Mutating a nanobody against a Pseudidiomarina Fe-S metabolism protein

The target was the Fe-S metabolism associated domain-containing protein from Pseudidiomarina.

Target sequence: MGGREQRMRFLVQQAATLPTFSAVERDMAQEVFGCEARVWLLLNLRPDDTAEDSIEVRFDSESRVVKGLLALIQQAVDGASAQQVADYDLDAHLAALGLTDFVSSSRRNGLRAAVTLLKESAARPG

Starting nanobody, numbered sequentially: QVQLVESGGGLVQAEGSLRLSCLVSGDVFDLYIIGWYRQAPGKQREFVARILPGGSAAYADSVRGRFTISKDNSKKTLYLQMGSLQPEDTAVYYCRLYSSGGYWGQGTQVTVSS

Every structure, gain and loss described here was estimated by computation, not measured.

Trial 1 changed the binder's Leu31 to Met and Tyr32 to Asn in CDR1. Leu31 had grazed a largely hydrophobic target patch around Phe10, and Tyr32 had rested against target Gln75. The variant scored below the start, which remained the working design. Met31 reached Phe10, but Asn32 hardly met Gln75, suggesting that a small polar side chain replaced the ring poorly.

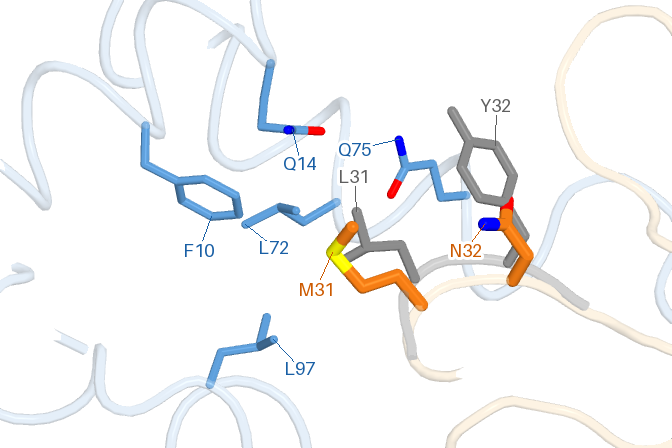
Leu31 to Met and Tyr32 to Asn, with old side chains gray, new ones orange, and target residues including Phe10 and Gln75 blue. The close-ups each come from a single predicted structure, whose polar contacts are dashed; some don't hold up in repeat predictions, and the text doesn't count them.

Trial 2 combined Tyr32 to Ile with Arg50 to Leu, Ala58 to Phe and Tyr59 to Arg in CDR2. Arg50 had hydrogen-bonded to the backbone of target Gly79 and, like Ala58, touched target Gln84; Tyr59 had no stable partner. The predicted loss was large. The variant could not be placed reliably, leaving no contacts to explain it.

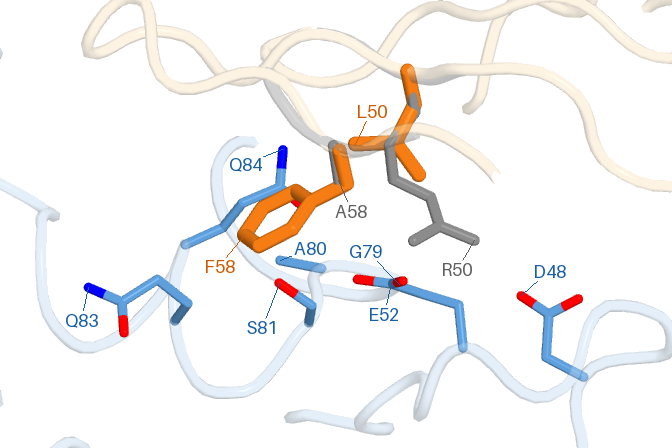
Arg50 to Leu and Ala58 to Phe, overlaid on the earlier pose near target Gly79 and Gln84.

Trial 3 mutated Leu31 to Ile, Tyr32 to Asp, Ile33 to Leu and Ser56 to Val. Ile33 had lain against target Ala76, Val77, Gly79 and Ala80, while Ser56's backbone bonded to target Gln84. This came out far behind in the prediction, with no dependable binding geometry to reveal why.

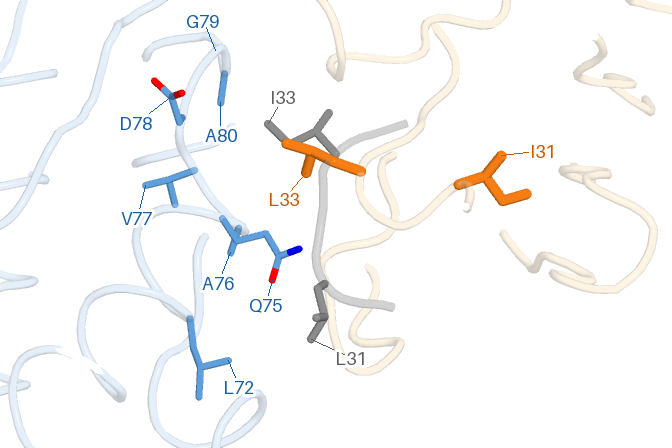
Ile33 to Leu and Leu31 to Ile near target Gln75, Ala76 and Ala80.

Trial 4 introduced Leu31 to Pro, Tyr32 to Gln, Arg50 to Leu and Leu52 to Trp. Leu52, in CDR2, had contacted target Ala80 and Gln84. The variant was far inferior by the score, and its placement was uncertain. Proline's rigidity or tryptophan's bulk may have disturbed the fit.

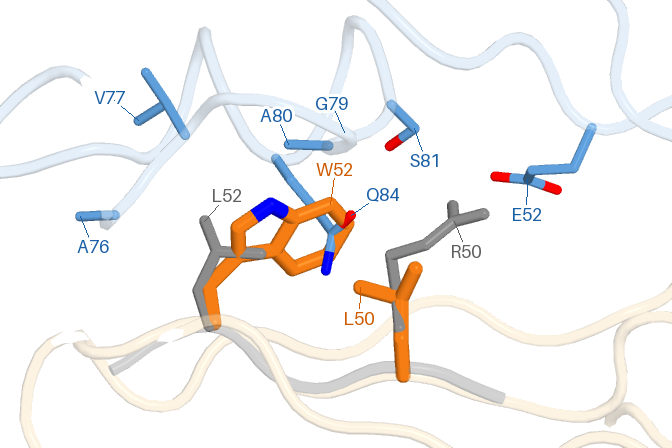
Arg50 to Leu and Leu52 to Trp, overlaid on the earlier pose near target Ala80 and Gln84.

Trial 5 changed Arg50 to Asn, Ile51 to Thr, Leu52 to Gln and Tyr59 to Arg. The first three had touched target Gln84, Ile51 only lightly. It scored far below the working design. No clear complex emerged, perhaps because two hydrophobic CDR2 residues had become polar.

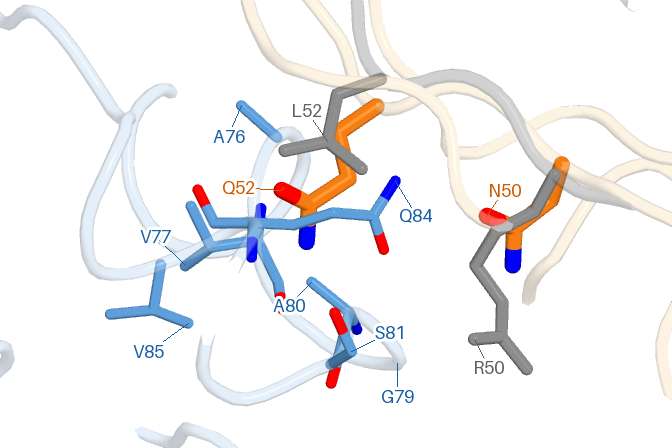
Arg50 to Asn and Leu52 to Gln, overlaid on the earlier pose near target Gly79, Ala80 and Gln84.

Trial 6 took Tyr32, Ser56 and Ala58 each to Gly, and Ile51 to Pro, altering contacts with target Gln75 and Gln84. A large predicted loss followed, without a trustworthy pose. Glycines loosen a backbone and proline can disrupt a strand, so the loops may have lost their shape.

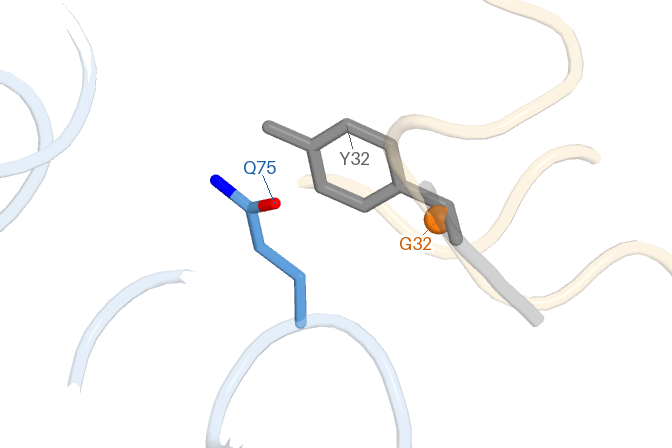
Tyr32 to Gly, overlaid on the earlier pose beside target Gln75.

Trial 7 paired Tyr32 to Thr, at the contact with target Gln75, and Ile51 to Asn, at the edge of target Gln84. It came out far behind in the prediction and had no convincing placement. Losing the ring could have mattered, as could losing Ile51's likely support of the nanobody's core.

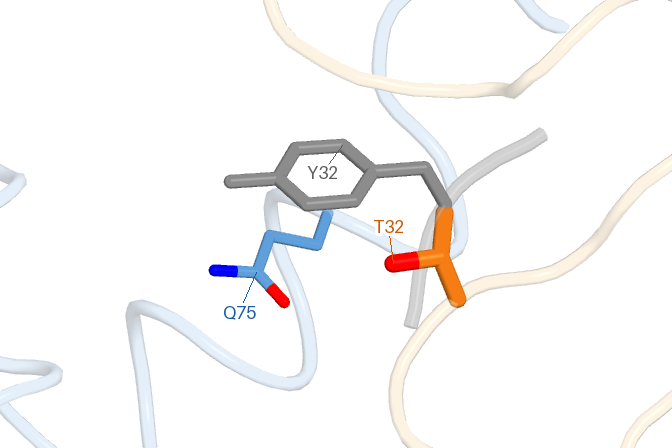
Tyr32 to Thr beside target Gln75.

Trial 8 mutated Arg50 to Asn, Leu52 to Ile, Ala57 to Thr and, in CDR3, Ser100 to Thr. Arg50 and Leu52 had together covered target Gly79, Ala80 and Gln84; Ala57 had brushed Gln84, and Ser100 had no regular contact. The variant scored above the start and became the working design. Asn50 gave up the Gly79 hydrogen bond for one to Gln84, against which Ile52 and Ser56 also packed. Neither threonine added a contact. A better fit around Gln84's amide plausibly helped, although no mutation was tested alone.

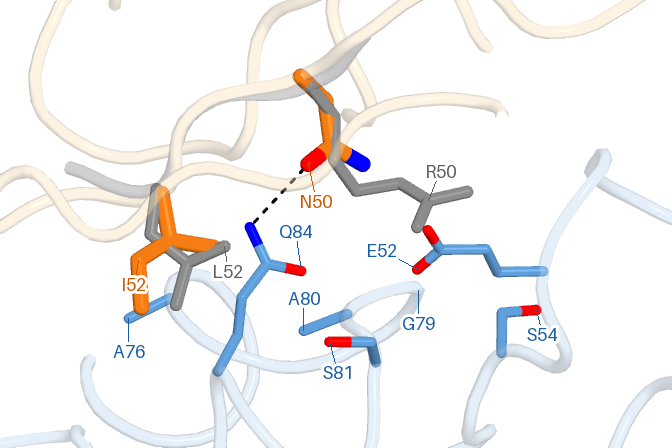
Arg50 to Asn and Leu52 to Ile near target Gly79, Ala80 and Gln84.

Trial 9 changed Ile33 to Gln, Pro53 to Met, Ser56 to Arg and Thr57 to Tyr. The first two had met target Ala76, and the others bordered target Gln84. The result was far inferior by the score, with its pose unresolved. The longer side chains may have crowded this surface.

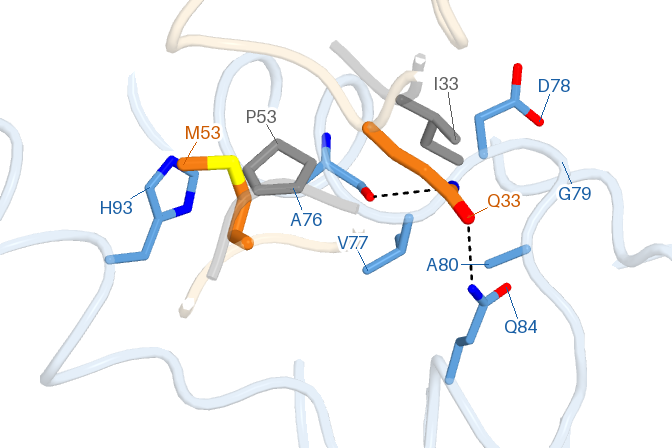
Ile33 to Gln and Pro53 to Met near target Ala76, Ala80 and His93.

Trial 10 returned Ile52 to Leu and changed Tyr98 to Gly in CDR3. These had touched target Gln84 and Gly79, respectively. A large predicted gain made this the working design. Leu52 recovered target Ala80, while Gly98 made no lasting contact. Binder Ile33 left target Ala76 and Val77 and formed a backbone-to-backbone hydrogen bond with target Gln75. Binder Leu31 and Ser99 settled against target Phe10 and Asp78, though Ser56 lost its packing. Removing the ring may have let the loops reseat, but the two mutations were not separated.

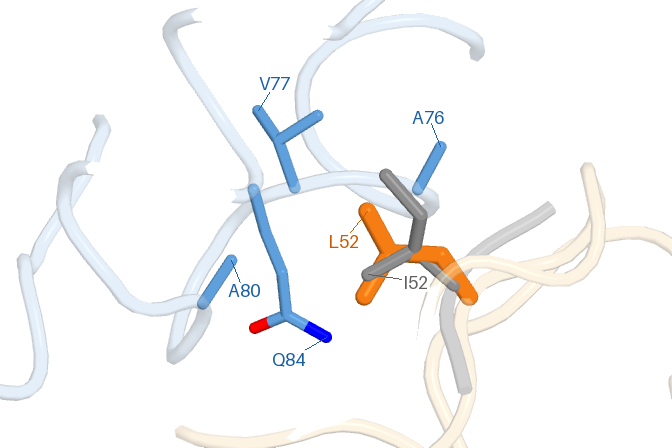
Ile52 to Leu near target Ala80 and Gln84.

Trial 11 introduced Asp30 to Gly and Ile34 to Met in CDR1, with Gly54 to Leu and Thr57 to Ser in CDR2. Only Thr57 had even skimmed the target, at Gln84. The variant was superior by the score, and all four mutations were carried forward. Leu54 now lay against target Ala92 and His93. That added nonpolar contact was a plausible reason, though the other changes may have contributed.

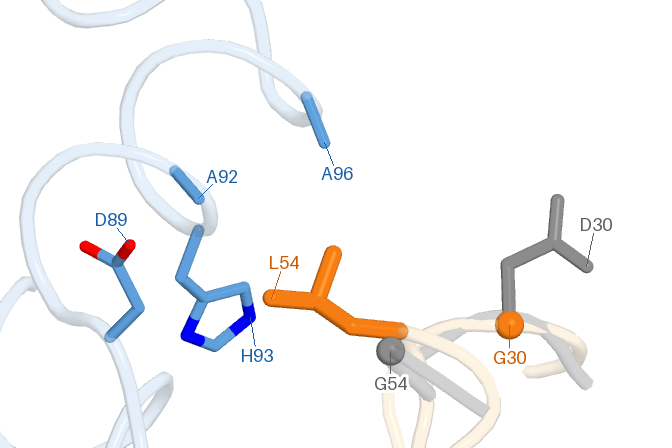
Gly54 to Leu and Asp30 to Gly, with target Ala92 and His93.

Trial 12 changed Leu52 to Ile, Pro53 to Val, Leu54 to Pro and Ser57 to Ala. This stretch had touched target Ala76, Ala80, Gln84, Ala92 and His93. It came out behind in the prediction. Ile52 traded Ala80 for target Tyr88, Val53 added His93, and Pro54 kept its predecessor's partners. Binder Thr100, however, lost the hydrogen bonds it had by then formed with target Glu56 and Asp78, which may have outweighed the additions.

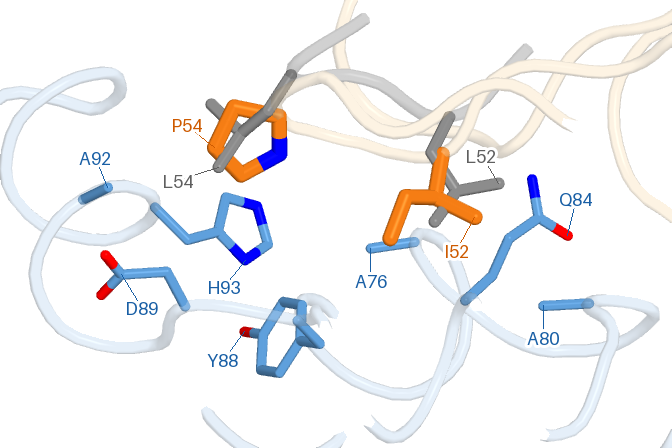
Leu54 to Pro and Leu52 to Ile near target Ala80, Tyr88 and His93.

Trial 13 mutated Tyr32 to Gln, Ile33 to Trp, Ser57 to Arg and Ala58 to Ser. In the working design, the first two both hydrogen-bonded to target Gln75, and the others grazed target Gln84. The predicted loss was large. Both bonds disappeared, as did Leu31's packing and Thr100's bond to target Glu56, although Ser99 gained one to target Asp78. Tryptophan was probably too bulky for the close backbone approach.

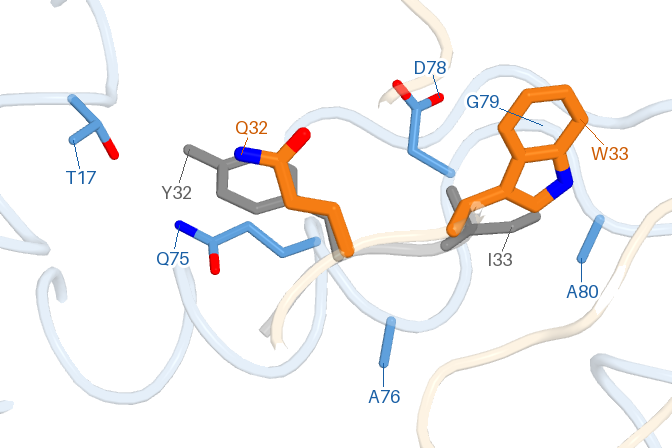
Ile33 to Trp and Tyr32 to Gln near target Gln75 and Ala80.

Trial 14 changed Leu31 to Val, Ile33 to Leu, Pro53 to Phe and Ser56 to Phe, whose target partners included Phe10, Ala80, Ala76 and Gln84, respectively. It scored far below the working design. The backbone bonds survived, but Val31 shifted to target Leu97 and Phe53 to target Ala96. Binder Tyr32 lost its hydrogen bond, and Leu52 and Leu54 lost some packing, suggesting displaced loops.

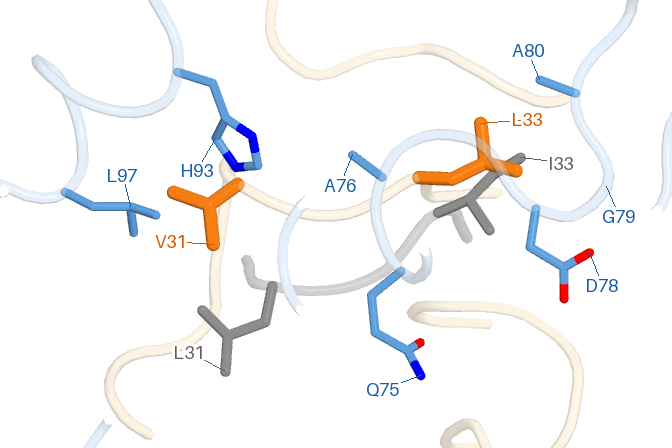
Ile33 to Leu and Leu31 to Val near target Gln75, Ala80 and Leu97.

Trial 15 combined Tyr32 to Trp, Ser56 to Gly, Ser57 to Ile and Arg96 to Trp. Arg96, in CDR3, had formed a salt bridge with target Asp49, while Tyr32 and Ser56 bonded to target Gln75 and Gln84. The variant was far inferior by the score. Trp32 still leaned on Gln75, but those polar links were gone, a likely cause.

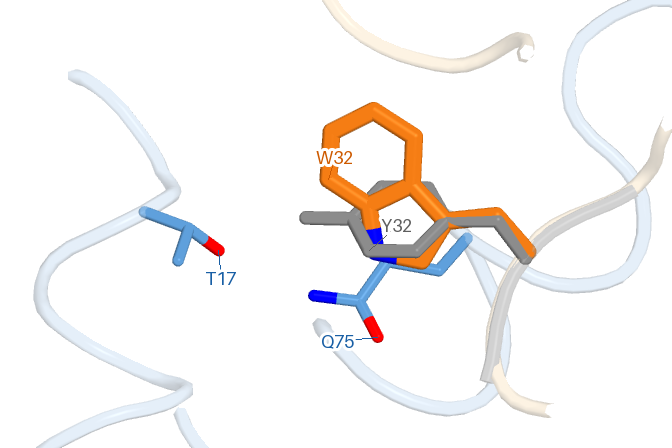
Tyr32 to Trp near target Thr17 and Gln75.

Trial 16 changed Tyr32 to Leu, beside target Gln75, and Ser57 to Thr, beside target Gln84. This brought a predicted loss. Leu32 kept the packing without the hydrogen bond. Since Thr57 touched as lightly as serine had, the missing tyrosine was the likelier explanation.

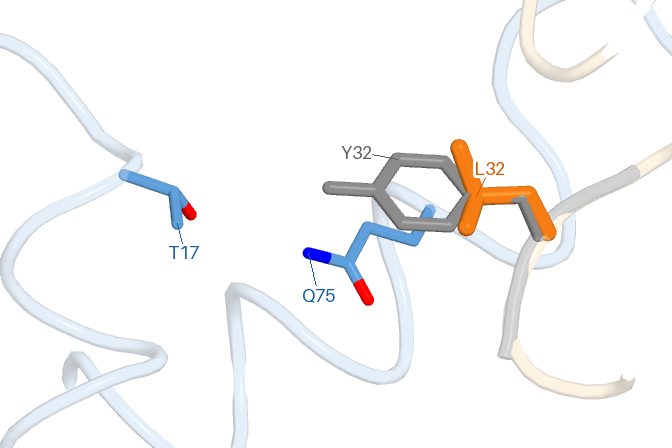
Tyr32 to Leu near target Thr17 and Gln75.

Trial 17 mutated Leu31 to Ile, Asn50 to Trp, Leu52 to Asn and Arg96 to Gln, which had engaged target Phe10, Gln84, Ala80 and Asp49. It came out far behind in the prediction. No reliable complex formed in the model, so the effects of altered size, polarity and charge could not be untangled.

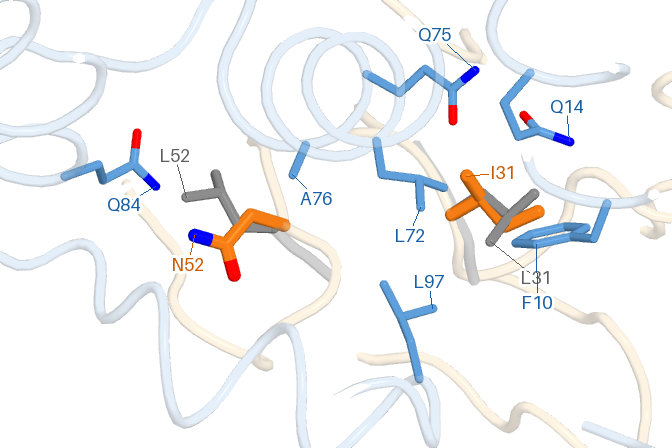
Leu31 to Ile and Leu52 to Asn, overlaid on the earlier pose near target Phe10 and Gln84.

Trial 18 introduced Leu31 to Ser, Ser57 to Gly, Ser99 to Arg and Thr100 to Asn. Leu31 had met target Phe10, and the CDR3 pair had faced target Glu56 and Asp78. The variant scored below the working design. Arg99 made salt bridges with target Asp49, Glu56 and Asp78, and Ser31 bonded to target Gln75, but the Phe10 packing and Thr100's hydrogen bonds vanished. Charged groups must shed water to pair, so the bridges may not have repaid those losses.

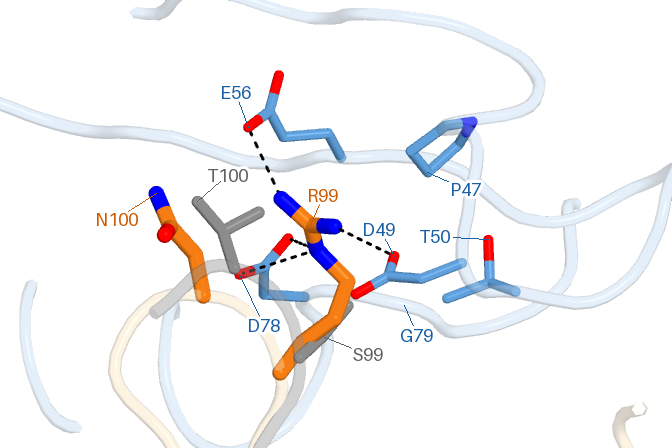
Ser99 to Arg and Thr100 to Asn near target Asp49, Glu56 and Asp78.

Trial 19 changed Ile33 to Pro, Asn50 to Arg, Ser99 to Ala and Gly102 to Ser. The first three had engaged target Gln75, Gln84 and Asp78; Gly102 had no consistent partner. The outcome was a large predicted loss. Arg50 bonded to Gln84 and added a salt bridge to target Glu52, but the Gln75 hydrogen bonds were lost, along with links to target Phe10 and Glu56. Proline lacks a backbone amide hydrogen, which may explain the broken pairing at position 33.

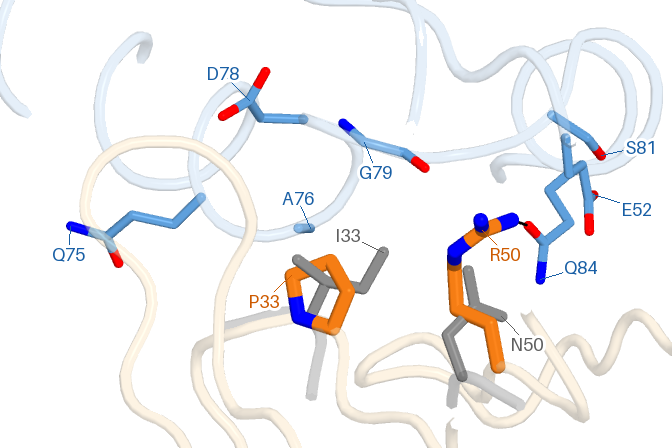
Asn50 to Arg and Ile33 to Pro near target Glu52, Gln75 and Gln84.

The best design was that of trial 11, which scored far above the start and had a confidently predicted interface. It carried Asp30 to Gly, Ile34 to Met, Arg50 to Asn, Gly54 to Leu, Ala57 to Ser, Tyr98 to Gly and Ser100 to Thr.

Final sequence: QVQLVESGGGLVQAEGSLRLSCLVSGDVFGLYIMGWYRQAPGKQREFVANILPLGSSAYADSVRGRFTISKDNSKKTLYLQMGSLQPEDTAVYYCRLGSTGGYWGQGTQVTVSS

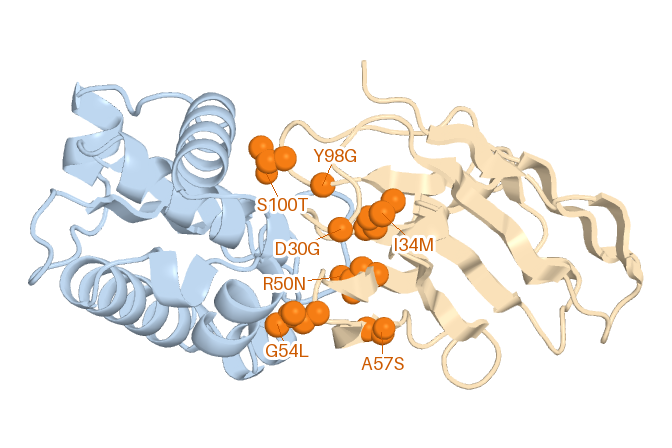
The final complex, with the target pale blue, the binder pale orange and side chains differing from the start as orange spheres.

For this target, the predictions favored a binder that held two glutamines: target Gln75 through Tyr32 and the Ile33 backbone, and target Gln84 through Asn50 and the Ser56 backbone. Around these they favored medium-sized nonpolar side chains, with Leu31 on target Phe10, Ile33 and Leu52 on target Ala80, Pro53 on target Ala76, and Leu54 on target Ala92 and His93. In CDR3, they favored positive Arg96 opposite target Asp49, a tiny residue at 98, and small hydroxyl side chains at 99 and 100 by target Asp78 and Glu56. Although mutations were always tested in groups, the predictions argued against replacing Tyr32, putting tryptophan or proline at 33, or buying new salt bridges at the cost of existing packing and hydrogen bonds.